Side-chain substitutions in a nanobody against an Asp23/Gls24 family protein

The target was an Asp23/Gls24 family envelope stress response protein from Eubacteriales, or possibly one domain of it. Its site combined the face of a helix with the edge of a neighbouring β-strand.

Target sequence: MRINNEFGYIEIAPDVIAGIAGYAASSCFGVKGMTVRSVADGVAHLLRRENMSRGVKITEASDGGINIDLHIAVDHGINIASVCRSIISEVRYHVEQLTGIDVKNIDIYVESIKAD

Starting nanobody (VHH): ELQLVESGGGLVQAGGSLTVSCAASGSVSGILYMGWSRQAPGKERELVAEIDSGGDTSYADTVKGRFTISRDNAKNTLYLQMNSLKPEDTAMYYCAAFKFDSKLNRFSMYWGQGTQVTVSG

Predicted complex (target, then binder):
Amino acid sequence: MRINNEFGYIEIAPDVIAGIAGYAASSCFGVKGMTVRSVADGVAHLLRRENMSRGVKITEASDGGINIDLHIAVDHGINIASVCRSIISEVRYHVEQLTGIDVKNIDIYVESIKAD
Amino acid sequence: ELQLVESGGGLVQAGGSLTVSCAASGSVSGILYMGWSRQAPGKERELVAEIDSGGDTSYADTVKGRFTISRDNAKNTLYLQMNSLKPEDTAMYYCAAFKFDSKLNRFSMYWGQGTQVTVSG
């Protein structure tokens, strides 16, 4: 991913951007946009294994920014819309602040409720 | 794909009124809320007003009593009526929509390109 400025450009690996997005989304699980009681009952999780990019996809937008797709699993869905709204807000904020890249779209795909 | 297009911005005298509009087109089903944010030069974008699918509204403290958000569902158009305008209200005004697509189980936030409001004097 290239960022152009008056002095040239900076390349940022998509995996770095995905790591920032995954971390920001993780901080929202059960925090912003929910009551304490709802947090205890309806925690959403990013689908991931050994790397943060599995649940996060970064693509270039046609006008020079990025699009971010998040894939989450919901164990107990109480007010998932509020959680997703918070995730979008936090991911956009942290990615733009830490990278300087414009985030054009953030899409959150909700996977089925997982059985343990 | 949901598209949002703002219009109605312009130059207005302090104390005046202006209405900005946001036309939604394309995939308009599943919109959970719409709202207005603004960004003045050198400042961060701030939420101004929002309206949910049930018609409930909320406003930033800085615009309460002066601004009114409304929606025409038949035209898929969002409005922001701005009264008693101040030079501090000068900003680019952006429309946003938060949408759920039940076929894809996908939440998305969409933004328009913005419309400039300038309050002089």
């Amino acid at each position: 991913m290239r960022i152009n400025n008056e002095f040239g450009y900076i390349e940022i690996a998509p995996d770095v951007i995905a790591g920032i997005a995954g971390y920001a989304a993780s901080s929202c699980f059960g925090v912003k946009g929910m009551t304490v009681r709802s947090v205890a009952d309806g925690v959403a999780h990013l689908l991931r294994r050994e790397n943060m990019s599995r649940g996060v996809k970064i693509t270039e937008a046609s006008d020079g920014g990025i699009n971010i797709d998040l894939h989450i699993a919901v164990d107990h869905g109480i007010n998932i819309a509020s959680v997703c709204r918070s995730i979008i807000s936090e991911v956009r904020y942290h990615v733009e602040q830490l990278t300087g890249i414009d985030v054009k779209n953030i899409d959150i795909y909700v996977e089925s409720i997982k059985a343990d | 794909e949901l598209q949002l297009v703002e219009s109605g911005g312009g130059l207005v005298q302090a104390g005046g009124s202006l209405t900005v509009s946001c036309a939604a087109s394309g995939s308009v089903s599943g919109i959970l809320y719409m709202g207005w944010s603004r960004q003045a030069p050198g400042k961060e974008r701030e939420l101004v007003a929002e309206i949910d699918s049930g018609g409930d509204t909320s406003y930033a403290d800085t615009v309460k009593g002066r601004f009114t958000i409304s929606r025409d569902n038949a035209k898929n158009t969002l409005y922001l009526q701005m009264n008693s305008l101040k030079p501090e209200d000068t900003a680019m005004y952006y429309c946003a929509a938060f949408k759920f697509d039940s076929k894809l189980n996908r939440f998305s936030m969409y933004w328009g390109q913005g419309t400039q409001v300038t309050v002089s004097g």

All structures and changes in binding described here were computed, and none was checked by experiment. Residues are numbered sequentially along each chain, without an antibody numbering scheme.

In the starting model, the nanobody's CDR3 ran along the target strand that carries D107, I108, Y109 and V110, and also reached I80, A81, C84, R85 and I88 on the target helix. CDR1 and CDR2 both met target R85. Each round made one substitution in the template, meaning the best design up to that point.

With F98→P in place in CDR3, predicted binding fell steeply, and the template was kept. The phenylalanine had rested against A81, C84, R85 and I88 of the target helix, whereas the proline variant could not be placed reliably on the target. Proline lacks the broad aromatic face and also constrains the backbone, and either could have mattered.

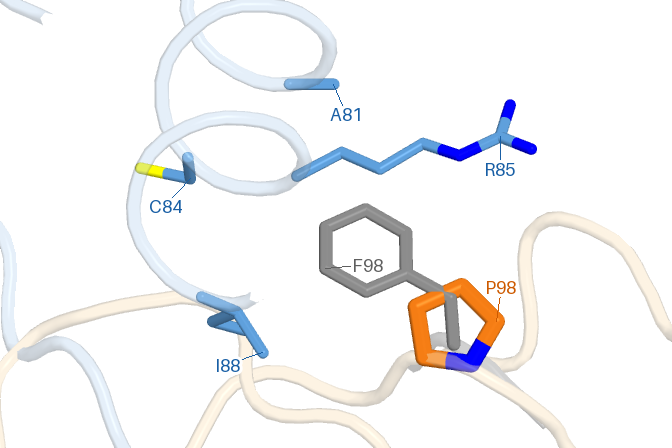
F98→P is overlaid on the template's pose, with the old side chain in gray, the new one in orange, and target A81, C84, R85 and I88 in blue. Throughout, dashed lines are the polar contacts of just the one model drawn; the description keeps to bonds found in a majority of the models.

When F98→D was introduced into the template, predicted binding declined, and the substitution was dropped. Aspartate stayed against target R85 and formed a salt bridge with it, but gave up A81, C84 and I88. Binder F107 traded target I80 and V110 for R85 and I88, and binder Y33 lost its packing against R85. The new ion pair apparently did not repay the loss of nonpolar contact.

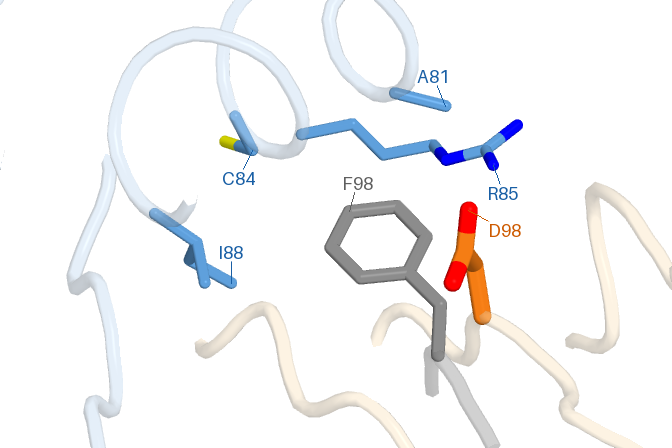
F98→D is shown with target A81, C84, R85 and I88.

Engineering Y33→E into CDR1 gave the target a much tighter predicted partner, and this variant became the template. The tyrosine had lain against target R85 and hydrogen-bonded to it. Glutamate made a salt bridge instead, joining binder E50 at the same arginine, whose guanidinium group can engage more than one carboxylate. Contacts also appeared farther away: the backbone of binder M109 hydrogen-bonded to target N105, binder Y110 settled against that asparagine, and binder W111 reached target I88. The gain may therefore reflect both charge pairing and better seating of the nanobody.

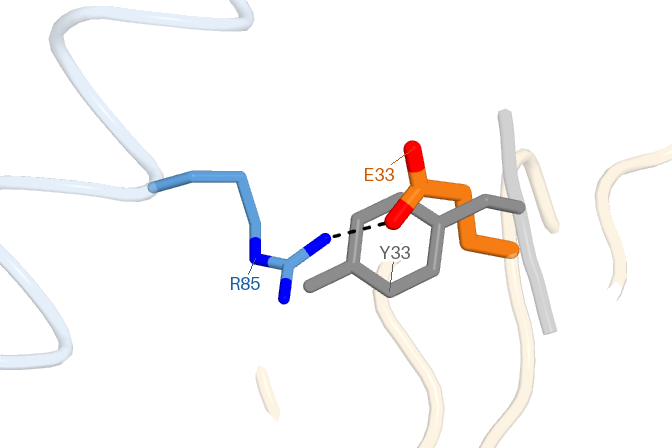
Y33→E is shown with target R85.

The E50→Y substitution in CDR2 greatly reduced predicted affinity and was not kept. It removed the glutamate that bridged to target R85, and no dependable model of the complex emerged. As at position 33, an acid seemed to suit this arginine better than a neutral, bulky phenol, even with E33 already present.

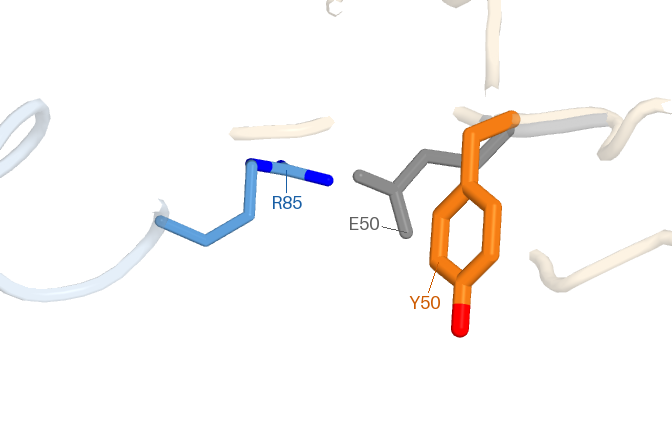
E50→Y is overlaid on the template's pose beside target R85.

For the Y110→F variant in CDR3, the computed result was a gain in binding, and it became the template, with E33 retained. Both rings lay against target N105, so the contacts did not explain the difference. Possibly the tyrosine hydroxyl had cost some solvation without finding a partner.

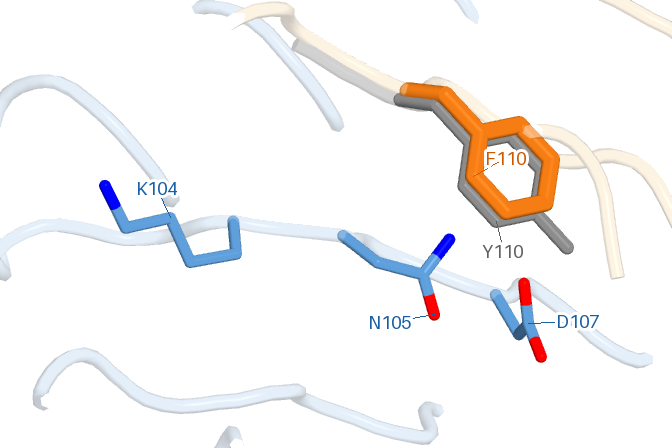
Y110→F is shown with target K104, N105 and D107.

With F98→T in place, modelled binding fell sharply, so phenylalanine stayed. The variant had no trustworthy position on the target. Threonine is short and β-branched, and probably could not cover target A81, C84, R85 and I88 as the ring had. Together with proline and aspartate, it suggested that this stretch of helix called for a large nonpolar surface.

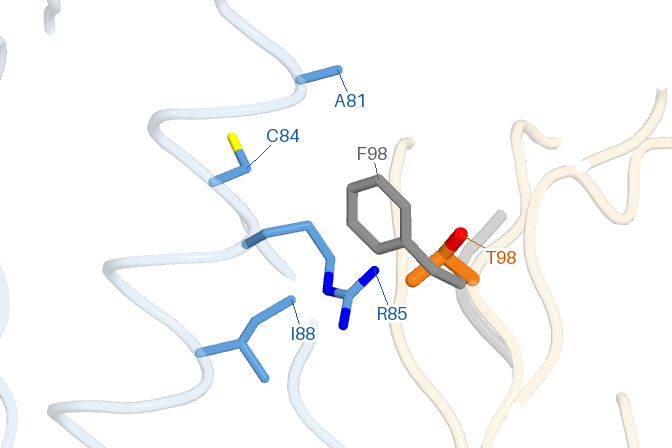
F98→T is overlaid on the template's pose beside target A81, C84, R85 and I88.

When F107→W was introduced into CDR3, predicted binding declined severely, and the template was unchanged. Phenylalanine had sat among target I80, A81, C84 and V110, between helix and strand, while its backbone paired with that of target I108. Tryptophan preserved the backbone bond and the helix contacts but lost V110. The nanobody also shifted, breaking the salt bridge from its E50 to target R85 and drawing its M109 off that arginine. The indole was probably too large to fit without displacing the rest of the interface.

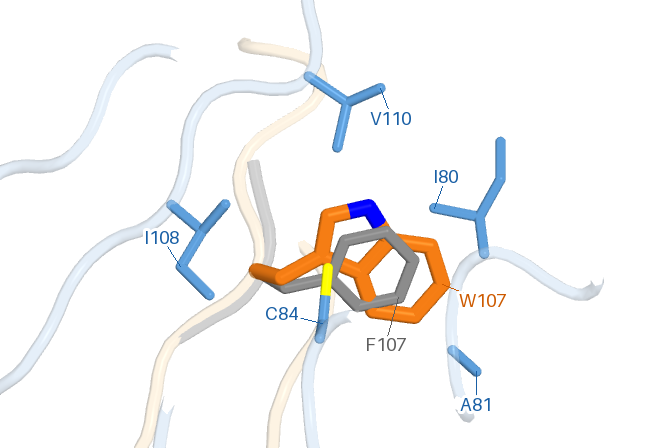
F107→W is shown with target I80, A81, C84, I108 and V110.

Putting M109→Y into CDR3 made the nanobody a far looser partner in the prediction, and it was set aside. In the template, methionine touched target R85 and I88, while its backbone hydrogen-bonded to target N105 and to the main chain of I106. The variant's binding geometry was uncertain. A rigid ring may have been unable to follow the path of the flexible methionine without disturbing those bonds.

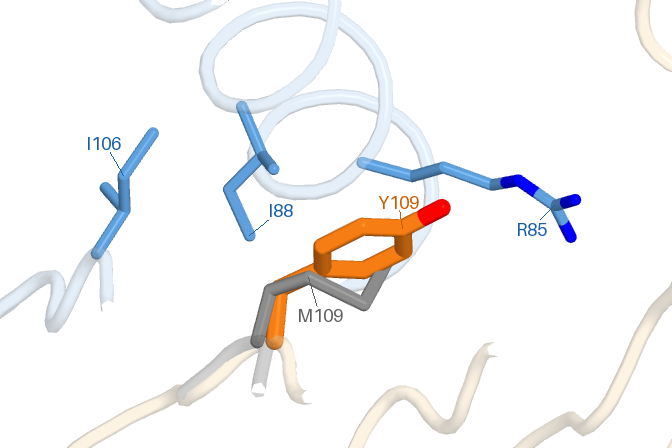
M109→Y is shown with target R85, I88 and I106.

The R106→A substitution in CDR3 strongly reduced computed affinity and was discarded. Arginine had stretched across D107 and Y109 of the target strand, and with alanine the complex could not be modelled convincingly. A methyl group would offer little of that surface, and no positive charge near the aspartate and the aromatic ring.

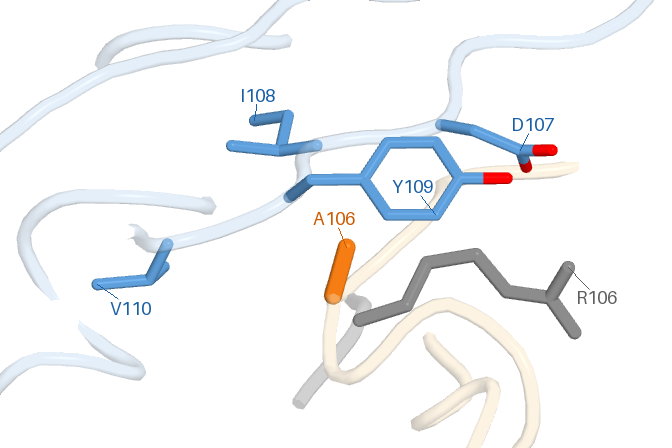
R106→A is overlaid on the template's pose beside target D107, I108, Y109 and V110.

For the R106→S variant, the result was a large predicted loss of binding, and arginine was retained. Again no reliable arrangement was found. Serine is polar but short, so a hydroxyl was apparently no replacement for a long side chain lying over target D107 and Y109.

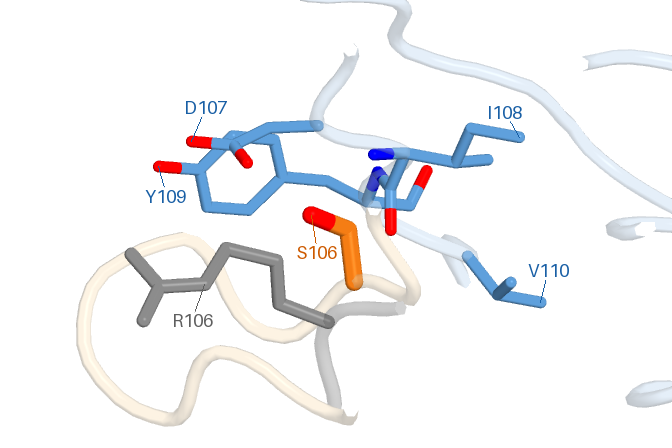
R106→S is overlaid on the template's pose beside target D107, I108, Y109 and V110.

With F110→Q in place, predicted binding stayed about level, and the template kept its phenylalanine. Where the ring had leaned on target N105, glutamine made a hydrogen bond to it. Amides pair readily, and this polar contact seemed to be worth roughly as much as the packing it replaced.

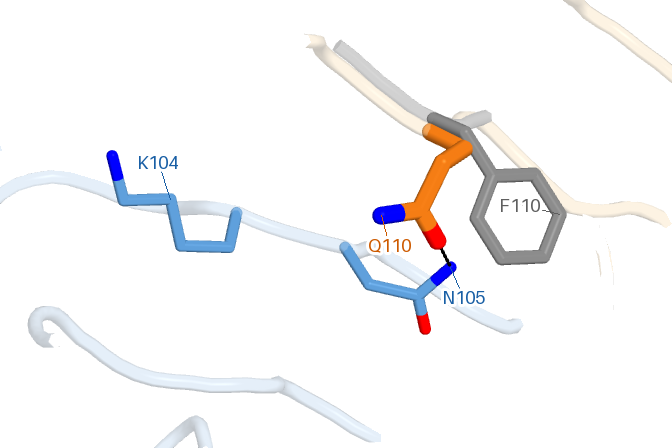
F110→Q is shown with target K104 and N105.

When E33→Y was introduced, restoring the starting residue, modelled binding declined steeply, and glutamate stayed. The salt bridge to target R85 gave way to a glancing contact, and binder M109 also lost touch with the arginine. This supported the value of an acid at position 33, now in a nanobody carrying F110.

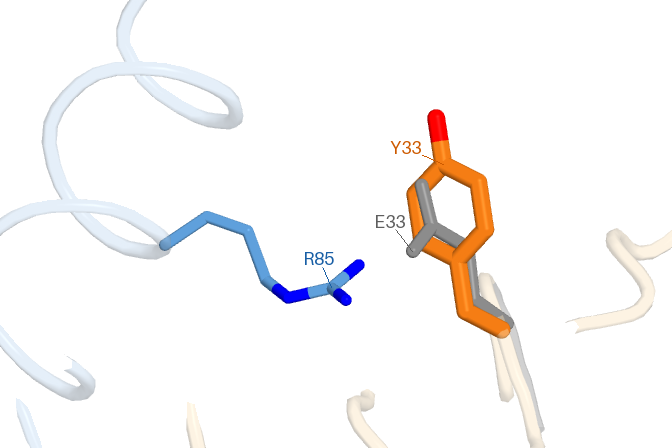
E33→Y is shown with target R85.

Engineering F107→Q into the binder gave a much looser predicted partner, which was not carried forward. Its placement on the target was unresolved. Glutamine could in principle keep the backbone bond to target I108, but its amide is a poor match for the nonpolar I80, A81, C84 and V110 that had surrounded the ring.

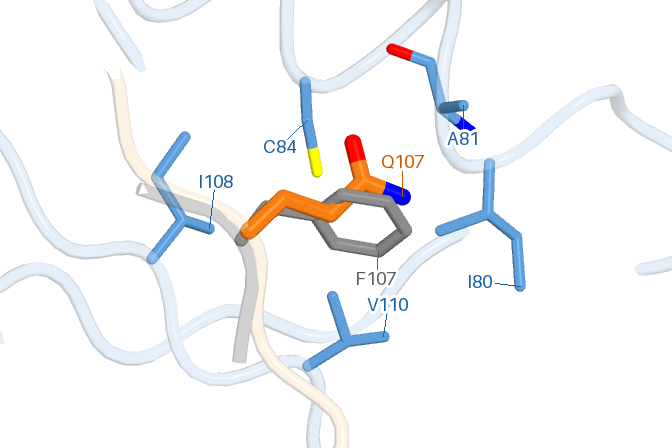
F107→Q is overlaid on the template's pose beside target I80, A81, C84, I108 and V110.

The S108→M substitution in CDR3 cut predicted affinity heavily, leaving the template as it was. Serine had hydrogen-bonded to target D107, and the variant yielded no credible complex. Methionine has no hydroxyl to offer the aspartate, and its length may have been hard to accommodate where the two backbones ran close together.

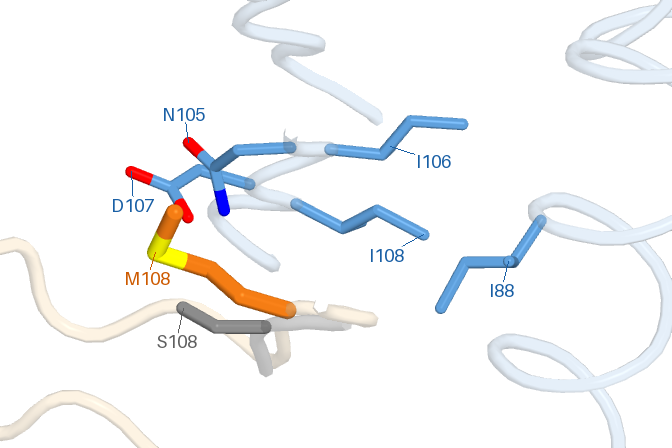
S108→M is overlaid on the template's pose beside target I88, N105, I106, D107 and I108.

For the F107→N variant, computed binding was far below that of the template, which stood. No well-defined complex was obtained. Asparagine is polar and shorter than glutamine, and presumably left the space among target I80, A81, C84 and V110 poorly filled. Taken with tryptophan, these variants suggested that both size and nonpolar character mattered here.

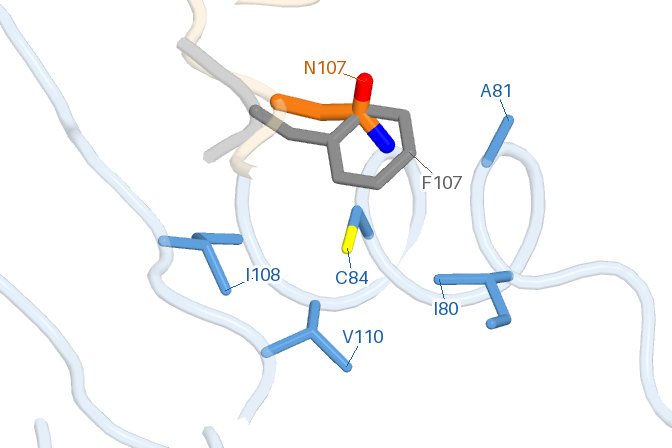
F107→N is overlaid on the template's pose beside target I80, A81, C84, I108 and V110.

With N105→G in place in the nanobody's CDR3, predicted binding fell a long way, and asparagine was kept. It had held the main chain of target V110 through both its backbone and its side chain, while the glycine variant could not be positioned with any certainty. Glycine removes the side-chain bond and adds flexibility, which may have frayed this end of the strand pairing.

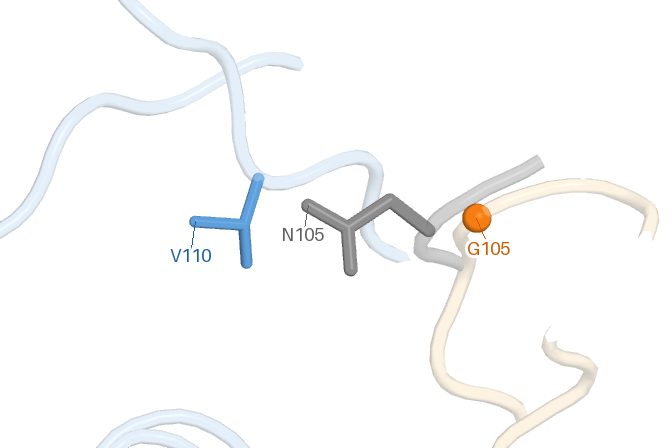
Binder N105→G is shown with target V110.

When R106→T was introduced, expected binding declined sharply, and the substitution was rejected. The model gave no dependable contacts to compare with those of arginine on target D107 and Y109. Like alanine and serine, threonine gives up both reach and charge, so these rounds could not tell which mattered more.

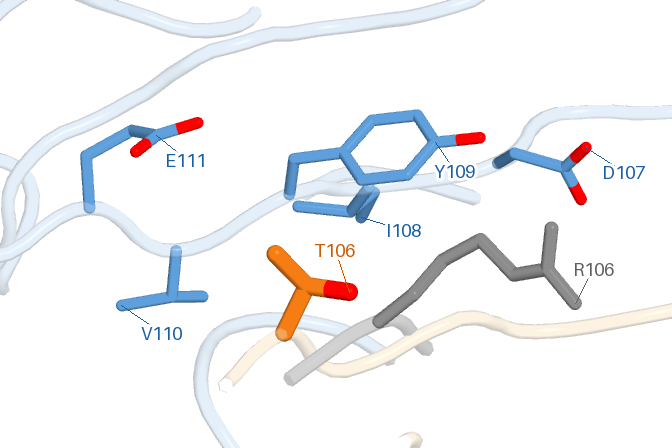
R106→T is shown with target D107, I108, Y109, V110 and E111.

Building S108→W into the binder left the target with a far weaker predicted partner, and serine remained. The hydroxyl that had bonded to target D107 was gone, and the binding mode was undetermined. As with methionine, crowding was a plausible cause, but it could not be separated from the loss of that bond.

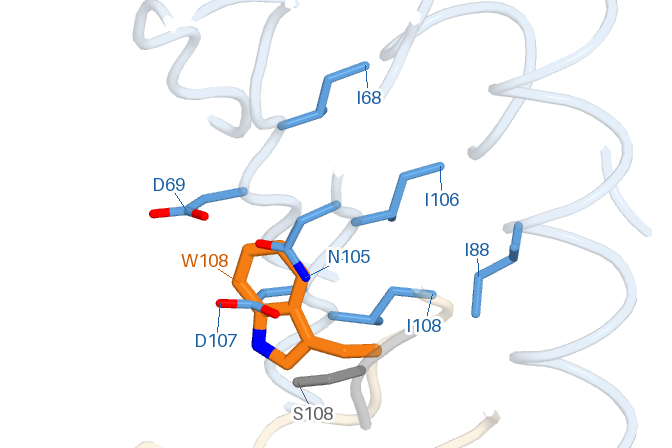
S108→W is overlaid on the template's pose beside target I68, D69, I88, N105, I106, D107 and I108.

The best design overall carried Y33→E and Y110→F. It was predicted to bind far better than the starting nanobody, and its interface was modelled with confidence.

Final sequence: ELQLVESGGGLVQAGGSLTVSCAASGSVSGILEMGWSRQAPGKERELVAEIDSGGDTSYADTVKGRFTISRDNAKNTLYLQMNSLKPEDTAMYYCAAFKFDSKLNRFSMFWGQGTQVTVSG

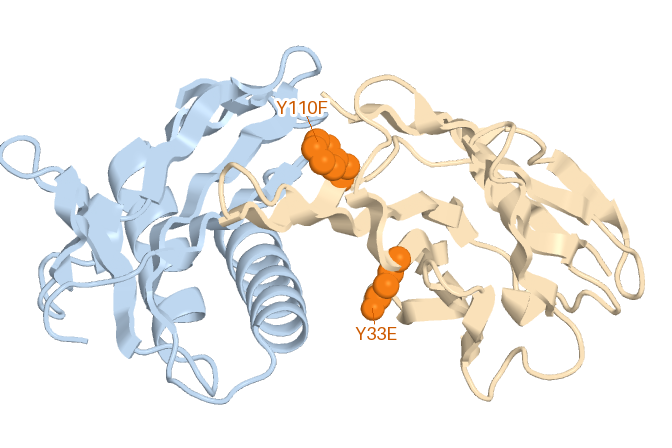
The whole final complex is shown with the target in pale blue, the nanobody in pale orange, and the substituted side chains E33 and F110 as orange spheres.

On the target helix, the predictions favored acids at binder positions 33 and 50 to pair with R85, and nonpolar side chains of the appropriate size nearby. These were phenylalanine at 98 over target A81, C84, R85 and I88, phenylalanine at 107 between helix and strand, and flexible methionine at 109. In the nanobody's framework, W111 added packing and a backbone bond to target K104, Q113 hydrogen-bonded to target D63, and R45 lay against the like-charged target R92, though none of these was varied.

Along the target strand, the predictions favored backbone pairing supported by binder asparagine at 105, a long arginine at 106 and a small, hydrogen-bonding serine at 108. Binder position 110 was more forgiving, with glutamine doing about as well as phenylalanine, and phenylalanine better than tyrosine. The changes to avoid, by these predictions, were tyrosine in place of either acid, small or polar residues in place of the rings at 98 and 107, added bulk at 107, 108 or 109, and shortened side chains at 105 or 106.